# Designing an antibody Fv against a putative exported protein from Burkholderia

Target sequence: MAKLAATVAGMHVIVAMTGKTAEVEITVYPVGQPQRRQPAVVKVQEYLDAGVSVEMILQHAMHLASTTVRTVAARHSVSALPEST

Starting Fv, numbered sequentially along each chain: VH: QVQLQQPGAELVKPGASVKLSCKASGYTFTTHYIHWVKQRPGHGLEWIGEIYAKYNYINYNEKIQKKATLTADKSSSTAFMQLSSLTSEDSAVYYCARSTIEGGFDVWGAGTTVTVSS VL: DILLTQSPAILSVSPGERVSFSCRASQSISKYLHWYQQRTNGSPRLLIKYASTLESGIPSRFSGSGSGTDFTLSINSVESEDIANYYCQQDDSFVYTFGSGTKLEIK

Modelled complex:
Amino acid sequence: MAKLAATVAGMHVIVAMTGKTAEVEITVYPVGQPQRRQPAVVKVQEYLDAGVSVEMILQHAMHLASTTVRTVAARHSVSALPEST
Amino acid sequence: QVQLQQPGAELVKPGASVKLSCKASGYTFTTHYIHWVKQRPGHGLEWIGEIYAKYNYINYNEKIQKKATLTADKSSSTAFMQLSSLTSEDSAVYYCARSTIEGGFDVWGAGTTVTVSS
Amino acid sequence: DILLTQSPAILSVSPGERVSFSCRASQSISKYLHWYQQRTNGSPRLLIKYASTLESGIPSRFSGSGSGTDFTLSINSVESEDIANYYCQQDDSFVYTFGSGTKLEIK
Repeated sequence: MAKLAATVAGMHVIVAMTGKTAEVEITVYPVGQPQRRQPAVVKVQEYLDAGVSVEMILQHAMHLASTTVRTVAARHSVSALPEST
Repeated sequence: QVQLQQPGAELVKPGASVKLSCKASGYTFTTHYIHWVKQRPGHGLEWIGEIYAKYNYINYNEKIQKKATLTADKSSSTAFMQLSSLTSEDSAVYYCARSTIEGGFDVWGAGTTVTVSS
Repeated sequence: DILLTQSPAILSVSPGERVSFSCRASQSISKYLHWYQQRTNGSPRLLIKYASTLESGIPSRFSGSGSGTDFTLSINSVESEDIANYYCQQDDSFVYTFGSGTKLEIK
């Protein structure tokens, strides 16, 4: 199974190509915890048909997933700041 | 020539810690995972964990007691595993191995024999 | 948690015989299984990727087959240099598991 994995803002972010169908699974879960979340699944057959490599597909998926995780983390940090009087 | 260089042996006392090195050469260190594998006499191969230095990813085998801390130094192309609170059950050969994003441990180090004794 | 069961623990054959190694997974792992050879005092060596793909530099007498839960490594004519332990390894999860190994001996 082809995979790229990253640690982003305290989260494991994993994008993997499954062997059953032309699909990428995107898994995100906190570092130090067991993986319990259902992966998001994205169909990528059109990219494969266009000759895009598995590595490039996974790199793109990782960029999108990591950007989303960073955006959510930034929103939580802003929400957690004390309100000034 | 692609190589993973490991020191041959470490002798350590019970309760101590040891830091094992795995120096990569002949390829771009950040394009591959580095895995650590334990082999005790009379036991098979046990996967300890992996590191992917490009994205600062570290994952451990959740089914074994955590003894290991994995790190990497990109500037020296070296992966490290620190083993802590050593007991006789930690006496083993410890291999490092690499894989591409597609898997398969295609290059292995020669292994470091760790002996824990008084 | 994916368990890999290898059987038998020891295979004893004469030179030139065909031998087969069995690996069974506790759940379907599709084709995400690799085979390794480890000679006495040596490091493991990758033989077969994805159940059936021969690694570069490995002799053609080695082959692999299977998918799902049942996998086989075969040597079609055993040579003395093939005396070793053989391990399967699953690659269908974020935690890797090795089988218990099968030792090949020459009579």

All structures and binding effects here are computed predictions, not experimental observations.

## 1. Heavy-chain K54D + Y57D

Problem: What do two aspartates do to CDR-H2?

Solution: Predicted binding is greatly reduced. Heavy-chain Lys54 only grazes target Gln59, but Tyr57 covers target Ala5, Ala6, His12 and Ile14. A charge probably suits this largely nonpolar patch poorly, though the mutant has no reliable pose and neither mutation is tested alone.

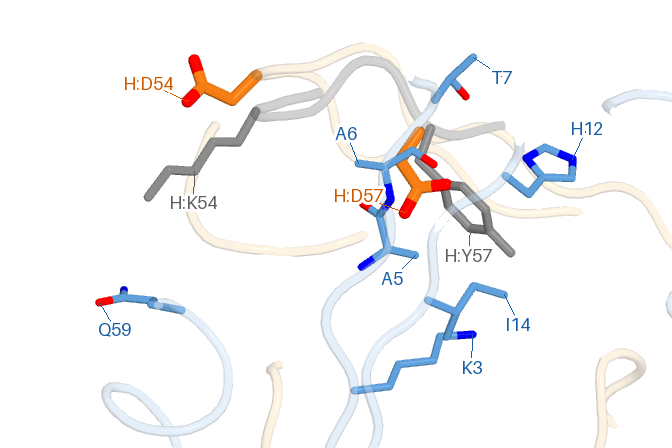
Heavy-chain K54D + Y57D overlaid on the earlier pose near target Ala5, Ala6, His12, Ile14 and Gln59, with old side chains gray, new ones orange and target residues blue. These views use one predicted model apiece and draw its polar contacts as dashes; the text follows the consensus of the predictions, so the two can differ.

## 2. Heavy-chain Y55E

Problem: How does glutamate compare with this CDR-H2 tyrosine?

Solution: The mutant is predicted to bind more weakly. It keeps the backbone hydrogen bond to target Thr7 and contact with Ala6, but loses Ala5. A carboxylate is likely a poorer partner for alanines than a flat ring.

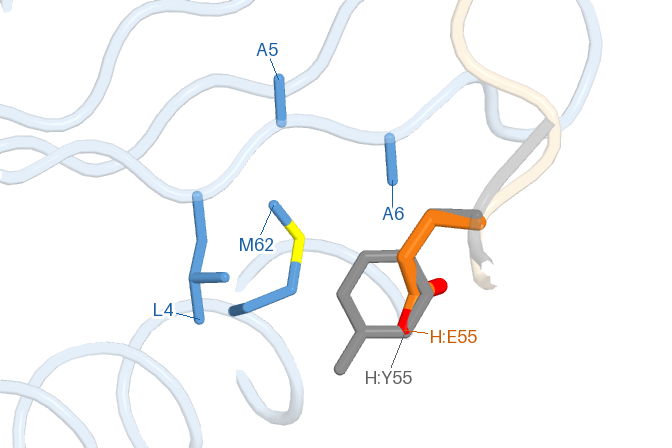
Heavy-chain Y55E beside target Leu4, Ala5 and Ala6.

## 3. Heavy-chain Y55W

Problem: What about a larger ring there?

Solution: Expect a much weaker binder. Tryptophan keeps target Ala6 and Thr7 and trades Ala5 for Leu4 and Met62, while light-chain Phe94 gains target Ala16. These contacts do not explain the drop; the bulk may fit awkwardly.

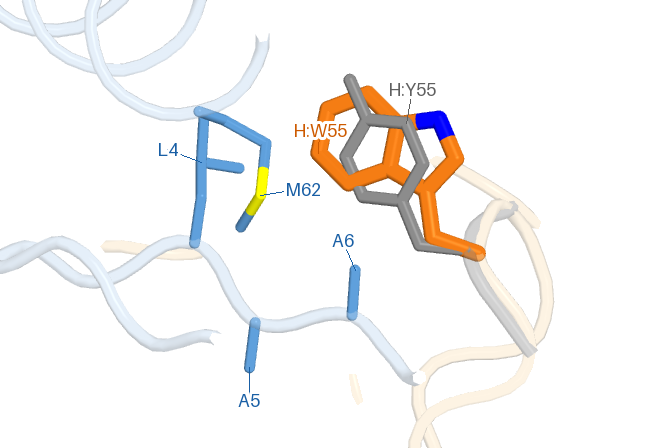
Heavy-chain Y55W beside target Leu4, Ala6 and Met62.

## 4. Heavy-chain N56K + I101L

Problem: What follows from a lysine in CDR-H2 and a leucine in CDR-H3?

Solution: Predicted binding falls sharply. Originally, heavy-chain Asn56 hydrogen-bonds through its backbone to target Thr7, and Ile101 pairs with the target Lys3 backbone while touching Leu4 and Glu55. The new charge or the altered branching could be responsible, but no dependable pose emerges.

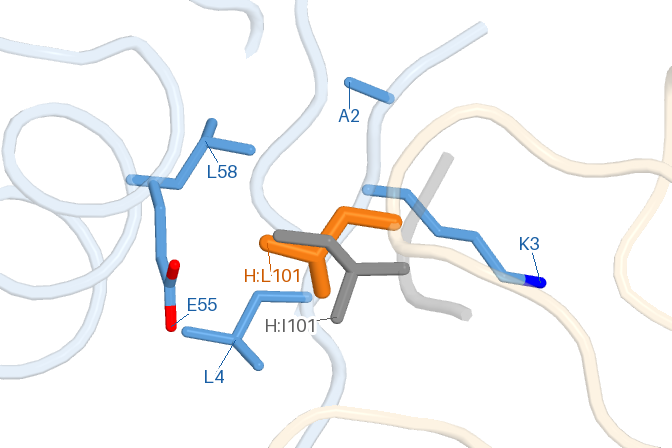
Heavy-chain I101L near target Lys3, Leu4 and Glu55.

## 5. Heavy-chain Y55M + light-chain F94A

Problem: What happens when two rings become aliphatic side chains?

Solution: Binding is predicted to be far weaker. Heavy-chain Tyr55 lies on target Ala5 and Ala6, and light-chain Phe94 on target Ile14, Thr27 and Gln35. Removing both rings plausibly costs too much packing, although the mutant's placement is uncertain.

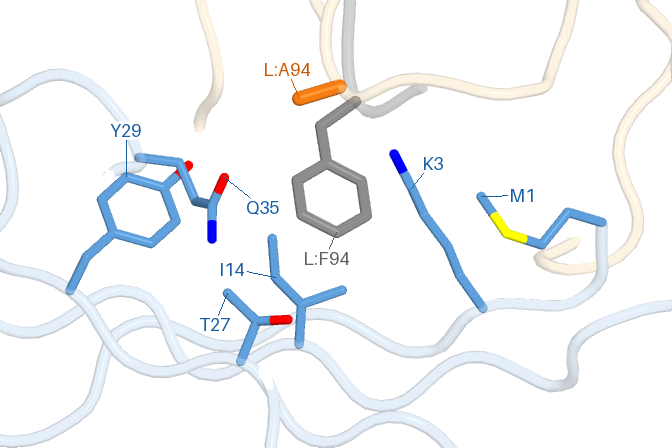
Light-chain F94A overlaid on the earlier pose near target Ile14, Thr27 and Gln35.

## 6. Heavy-chain E102Y

Problem: How does tyrosine compare with glutamate in CDR-H3?

Solution: Predicted binding is improved, making this the best design so far. Glutamate hardly reaches target Met1 and Ala2, whereas tyrosine rests against Ala2, probably burying more nonpolar surface. Elsewhere, heavy-chain Asn59 gains a hydrogen bond to the target Thr7 backbone, light-chain Phe94 gains target Ala5 and His12, and heavy-chain Tyr57 loses Ala5.

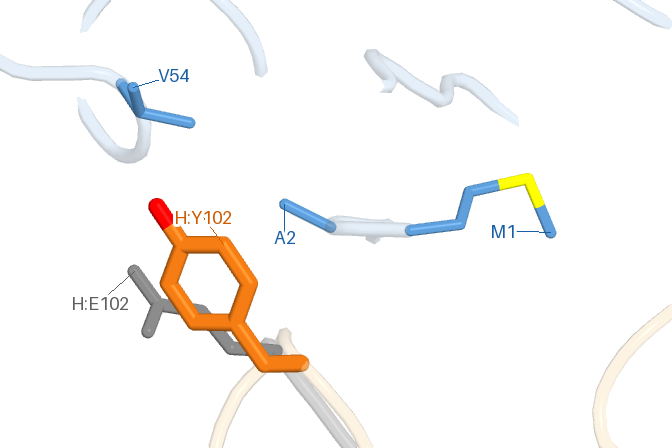
Heavy-chain E102Y beside target Met1, Ala2 and Val54.

## 7. Light-chain Y32V + S93T

Problem: What do β-branched residues do in CDR-L1 and CDR-L3?

Solution: The mutant is expected to be a far weaker binder. Light-chain Tyr32 contacts target Met1, and the Ser93 backbone hydrogen-bonds to target Lys3. Branching might disturb either loop, but without a trustworthy pose the cause remains open.

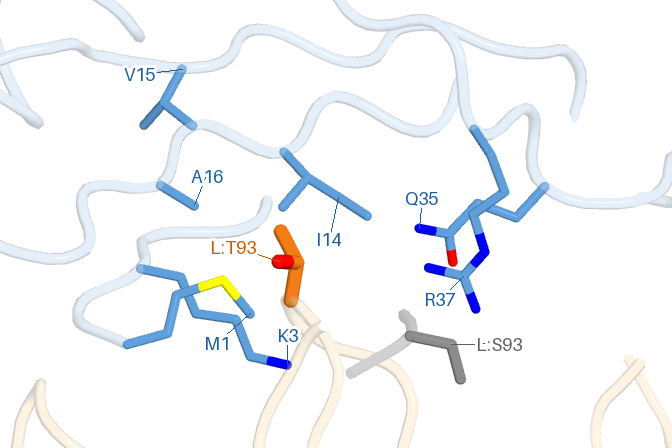
Light-chain S93T overlaid on the earlier pose near target Met1, Lys3 and Arg37.

## 8. Heavy-chain N59D + light-chain Y32D

Problem: What does an aspartate in each chain do?

Solution: The mutant is predicted to bind more tightly, and both mutations are kept. Heavy-chain residue 59 leaves target Ala5, Ala6 and Thr7 to hydrogen-bond with Tyr29. Light-chain Asp32 still touches target Met1 and adds a hydrogen bond to its backbone.

The pose shifts: heavy-chain Tyr52, Lys54 and Tyr55 release target Glu55, while heavy-chain Tyr33 and Glu50 regain target Lys3, the latter through a salt bridge. This arrangement may supply the gain, which cannot be assigned to either mutation alone.

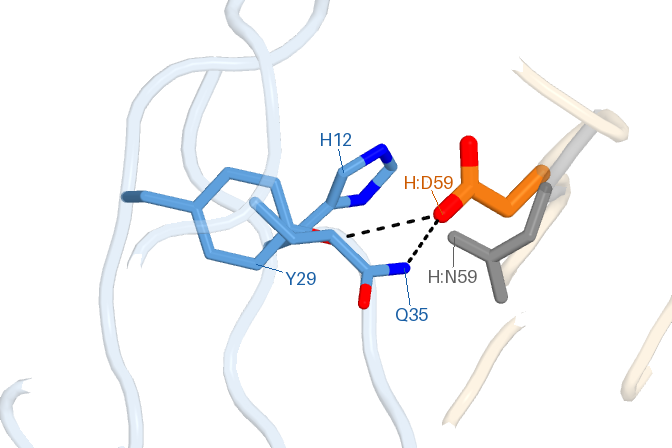
Heavy-chain N59D near target His12, Tyr29 and Gln35, with the old binder overlaid on the new pose.

## 9. Heavy-chain Y57F + light-chain Y96K

Problem: What if one tyrosine loses its hydroxyl and another becomes lysine?

Solution: Predicted binding drops steeply. Light-chain Tyr96 hydrogen-bonds to target Lys3, but lysine finds no stable partner and may repel it. Heavy-chain Phe57 trades target Ala5 and His12 for Met62. The pose swings back toward target Glu55, and heavy-chain Tyr33 and Glu50 lose Lys3, again suggesting that this lysine is an anchor.

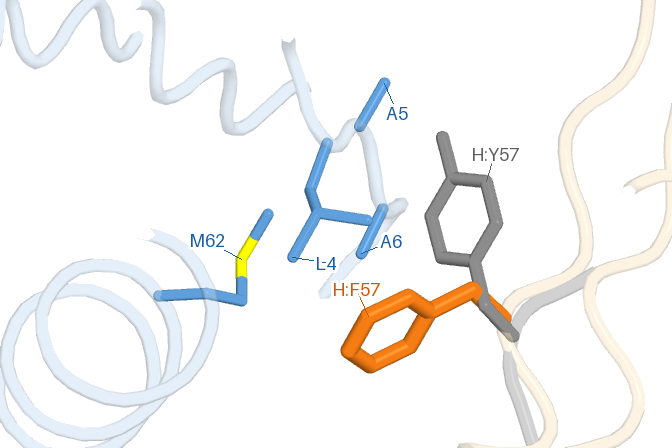
Heavy-chain Y57F near target Ala5, Ala6 and Met62, with the old binder overlaid on the new pose.

## 10. Heavy-chain Y33F + N56D

Problem: How do conservative changes in CDR-H1 and CDR-H2 fare?

Solution: A stronger binder is expected, and this becomes the best design so far. Heavy-chain Phe33 gives up hydrogen bonds to the target Lys3 and Ala5 backbones but packs against both residues. Asp56 retains the backbone bond to target Thr7, and heavy-chain framework Glu62 gains one to the target Gln35 backbone. Packing may compensate for the missing hydroxyl, though the mutations' contributions are not separated.

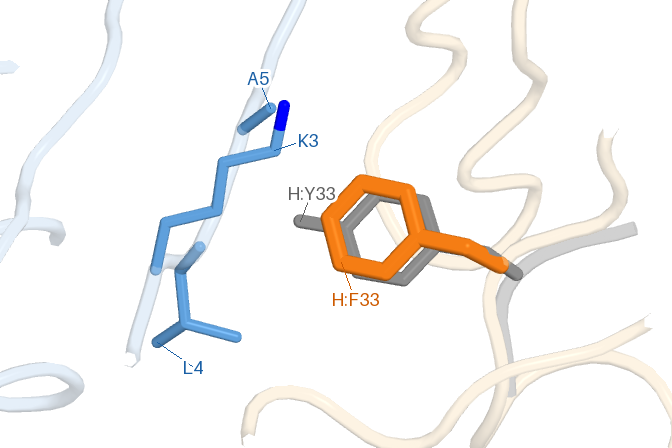
Heavy-chain Y33F beside target Lys3, Leu4 and Ala5.

## 11. Light-chain D91F + S93I

Problem: What happens when CDR-L3 becomes more hydrophobic?

Solution: Predicted binding is much reduced, with no convincing pose. Light-chain Asp91 hydrogen-bonds to the target Met1 backbone, which a phenyl ring cannot do. Ser93 only brushes target Met1 and Arg37. Lost polarity or added bulk could be the cause.

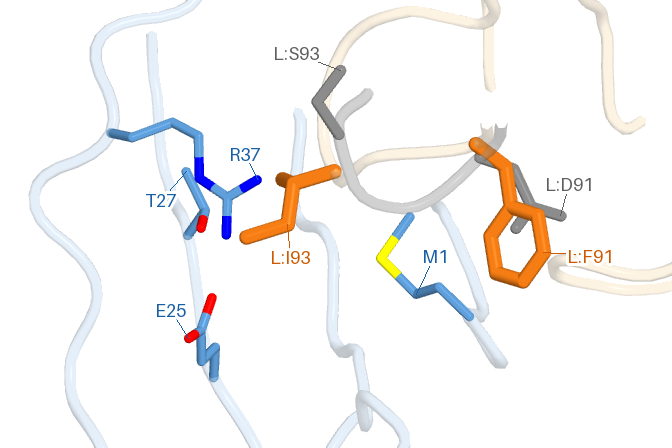
Light-chain D91F + S93I overlaid on the earlier pose near target Met1 and Arg37.

## 12. Heavy-chain Y57W

Problem: How does tryptophan fare at this CDR-H2 position?

Solution: The model predicts weaker binding. The ring still covers target Ala5, Ala6, His12 and Ile14. However, heavy-chain Ile58 and Asp59 lose target His12, and Asp59 loses its hydrogen bond to Tyr29. The larger ring seems to displace its neighbors.

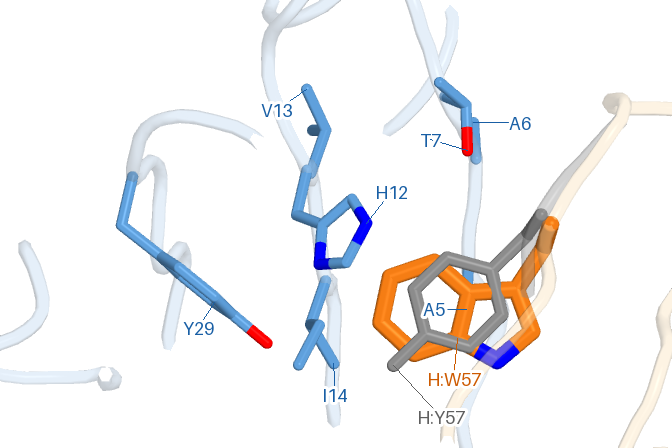
Heavy-chain Y57W beside target Ala6, His12, Ile14 and Tyr29.

## 13. Heavy-chain Y102H + G103Y

Problem: What if the CDR-H3 tyrosine moves along one place, leaving histidine behind?

Solution: This mutant is predicted to bind far more weakly. Heavy-chain His102 keeps target Val54 but loses Ala2. Tyr103 and Ile101 gain packing on target Met1 and Lys3 respectively, yet heavy-chain Ile58 and Asp59 lose target His12. Replacing a flexible glycine may reshape the loop, though either mutation could contribute.

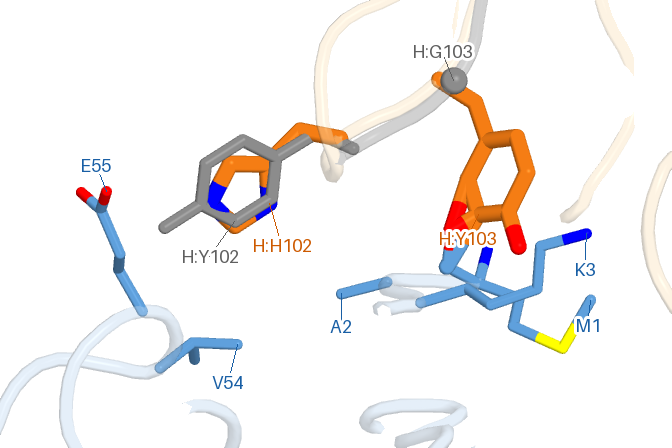
Heavy-chain Y102H + G103Y beside target Met1, Ala2 and Val54.

## 14. Heavy-chain I101P

Problem: What does proline do in CDR-H3?

Solution: Predicted binding is greatly reduced. Proline keeps the backbone bond to target Lys3 and contact with Leu4, but misses Glu55. Heavy-chain Glu62 also loses target Gln35. Isoleucine's reach and shape probably matter here.

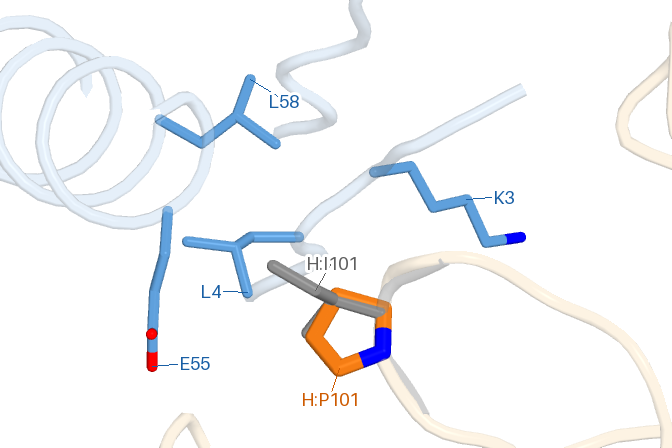
Heavy-chain I101P beside target Lys3, Leu4 and Glu55.

## 15. Heavy-chain Y55F + Y57H

Problem: How do two other single rings compare with the CDR-H2 tyrosines?

Solution: Predicted binding is essentially unchanged, and the mutations are not kept. Heavy-chain Phe55 loses target Ala5, His57 loses target His12 and Ile14, and Ile58 loses its hydrogen bond to His12. These contacts therefore seem individually dispensable; having modestly sized rings against target Ala6 may matter more.

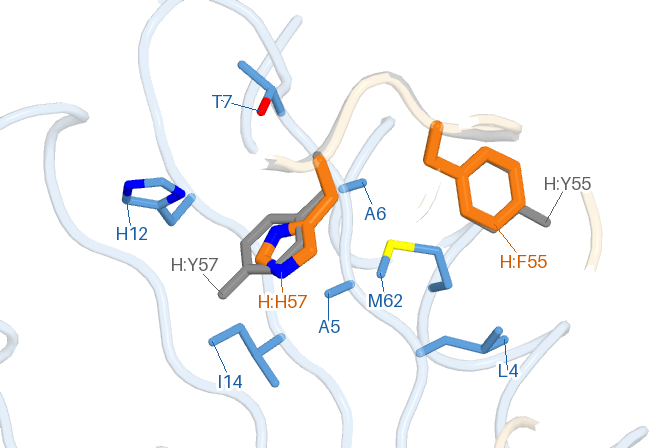
Heavy-chain Y55F + Y57H beside target Ala5, Ala6, His12 and Ile14.

## 16. Light-chain F94Y

Problem: What does an added hydroxyl do in CDR-L3?

Solution: The mutant is expected to bind about as well, so phenylalanine stays. Light-chain Phe94 touches target Met1, Lys3, Ile14, Ala16, Thr27 and Gln35, while tyrosine retains only Gln35. The contacts do not explain why so little changes.

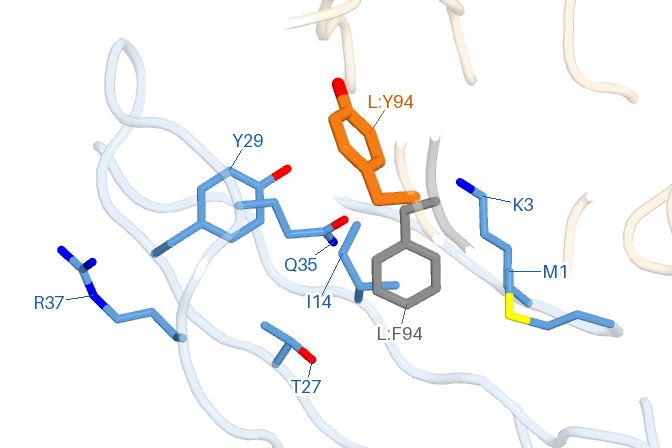
Light-chain F94Y near target Ile14, Thr27 and Gln35.

## What this target wants from a binder

The best design overall is mutant 10, carrying heavy-chain Y33F + N56D + N59D + E102Y and light-chain Y32D. It is predicted to bind far more tightly than the starting Fv, with a confidently modelled interface.

Final sequence: VH: QVQLQQPGAELVKPGASVKLSCKASGYTFTTHFIHWVKQRPGHGLEWIGEIYAKYDYIDYNEKIQKKATLTADKSSSTAFMQLSSLTSEDSAVYYCARSTIYGGFDVWGAGTTVTVSS VL: DILLTQSPAILSVSPGERVSFSCRASQSISKDLHWYQQRTNGSPRLLIKYASTLESGIPSRFSGSGSGTDFTLSINSVESEDIANYYCQQDDSFVYTFGSGTKLEIK

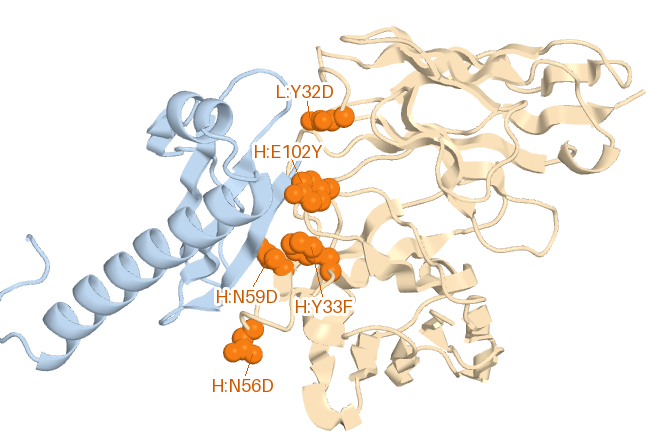
The final complex, with the target pale blue, the binder pale orange and side chains that differ from the start as orange spheres.

The predictions favor a grip on the target's N-terminal strand. Target Lys3 is held by an acid at heavy-chain 50, a hydrogen-bonding tyrosine at light-chain 96, and heavy-chain Phe33 and Ile101. Target Met1 offers its backbone to aspartates at light-chain 32 and 91, and a heavy-chain tyrosine at 102 covers target Ala2 and Val54.

Further along, the predictions favor single aromatic rings at heavy-chain 55 and 57 over the target's alanines, and another at light-chain 94. Heavy-chain Asp59 and Glu62 supply hydrogen bonds to target Tyr29 and Gln35.

They disfavor tryptophan at heavy-chain 55 or 57, glutamate at 55 and proline at 101. Evidence from paired mutations, which is less certain, also argues against lysine facing target Lys3 and bulky additions at light-chain 91 and 93 or heavy-chain 103.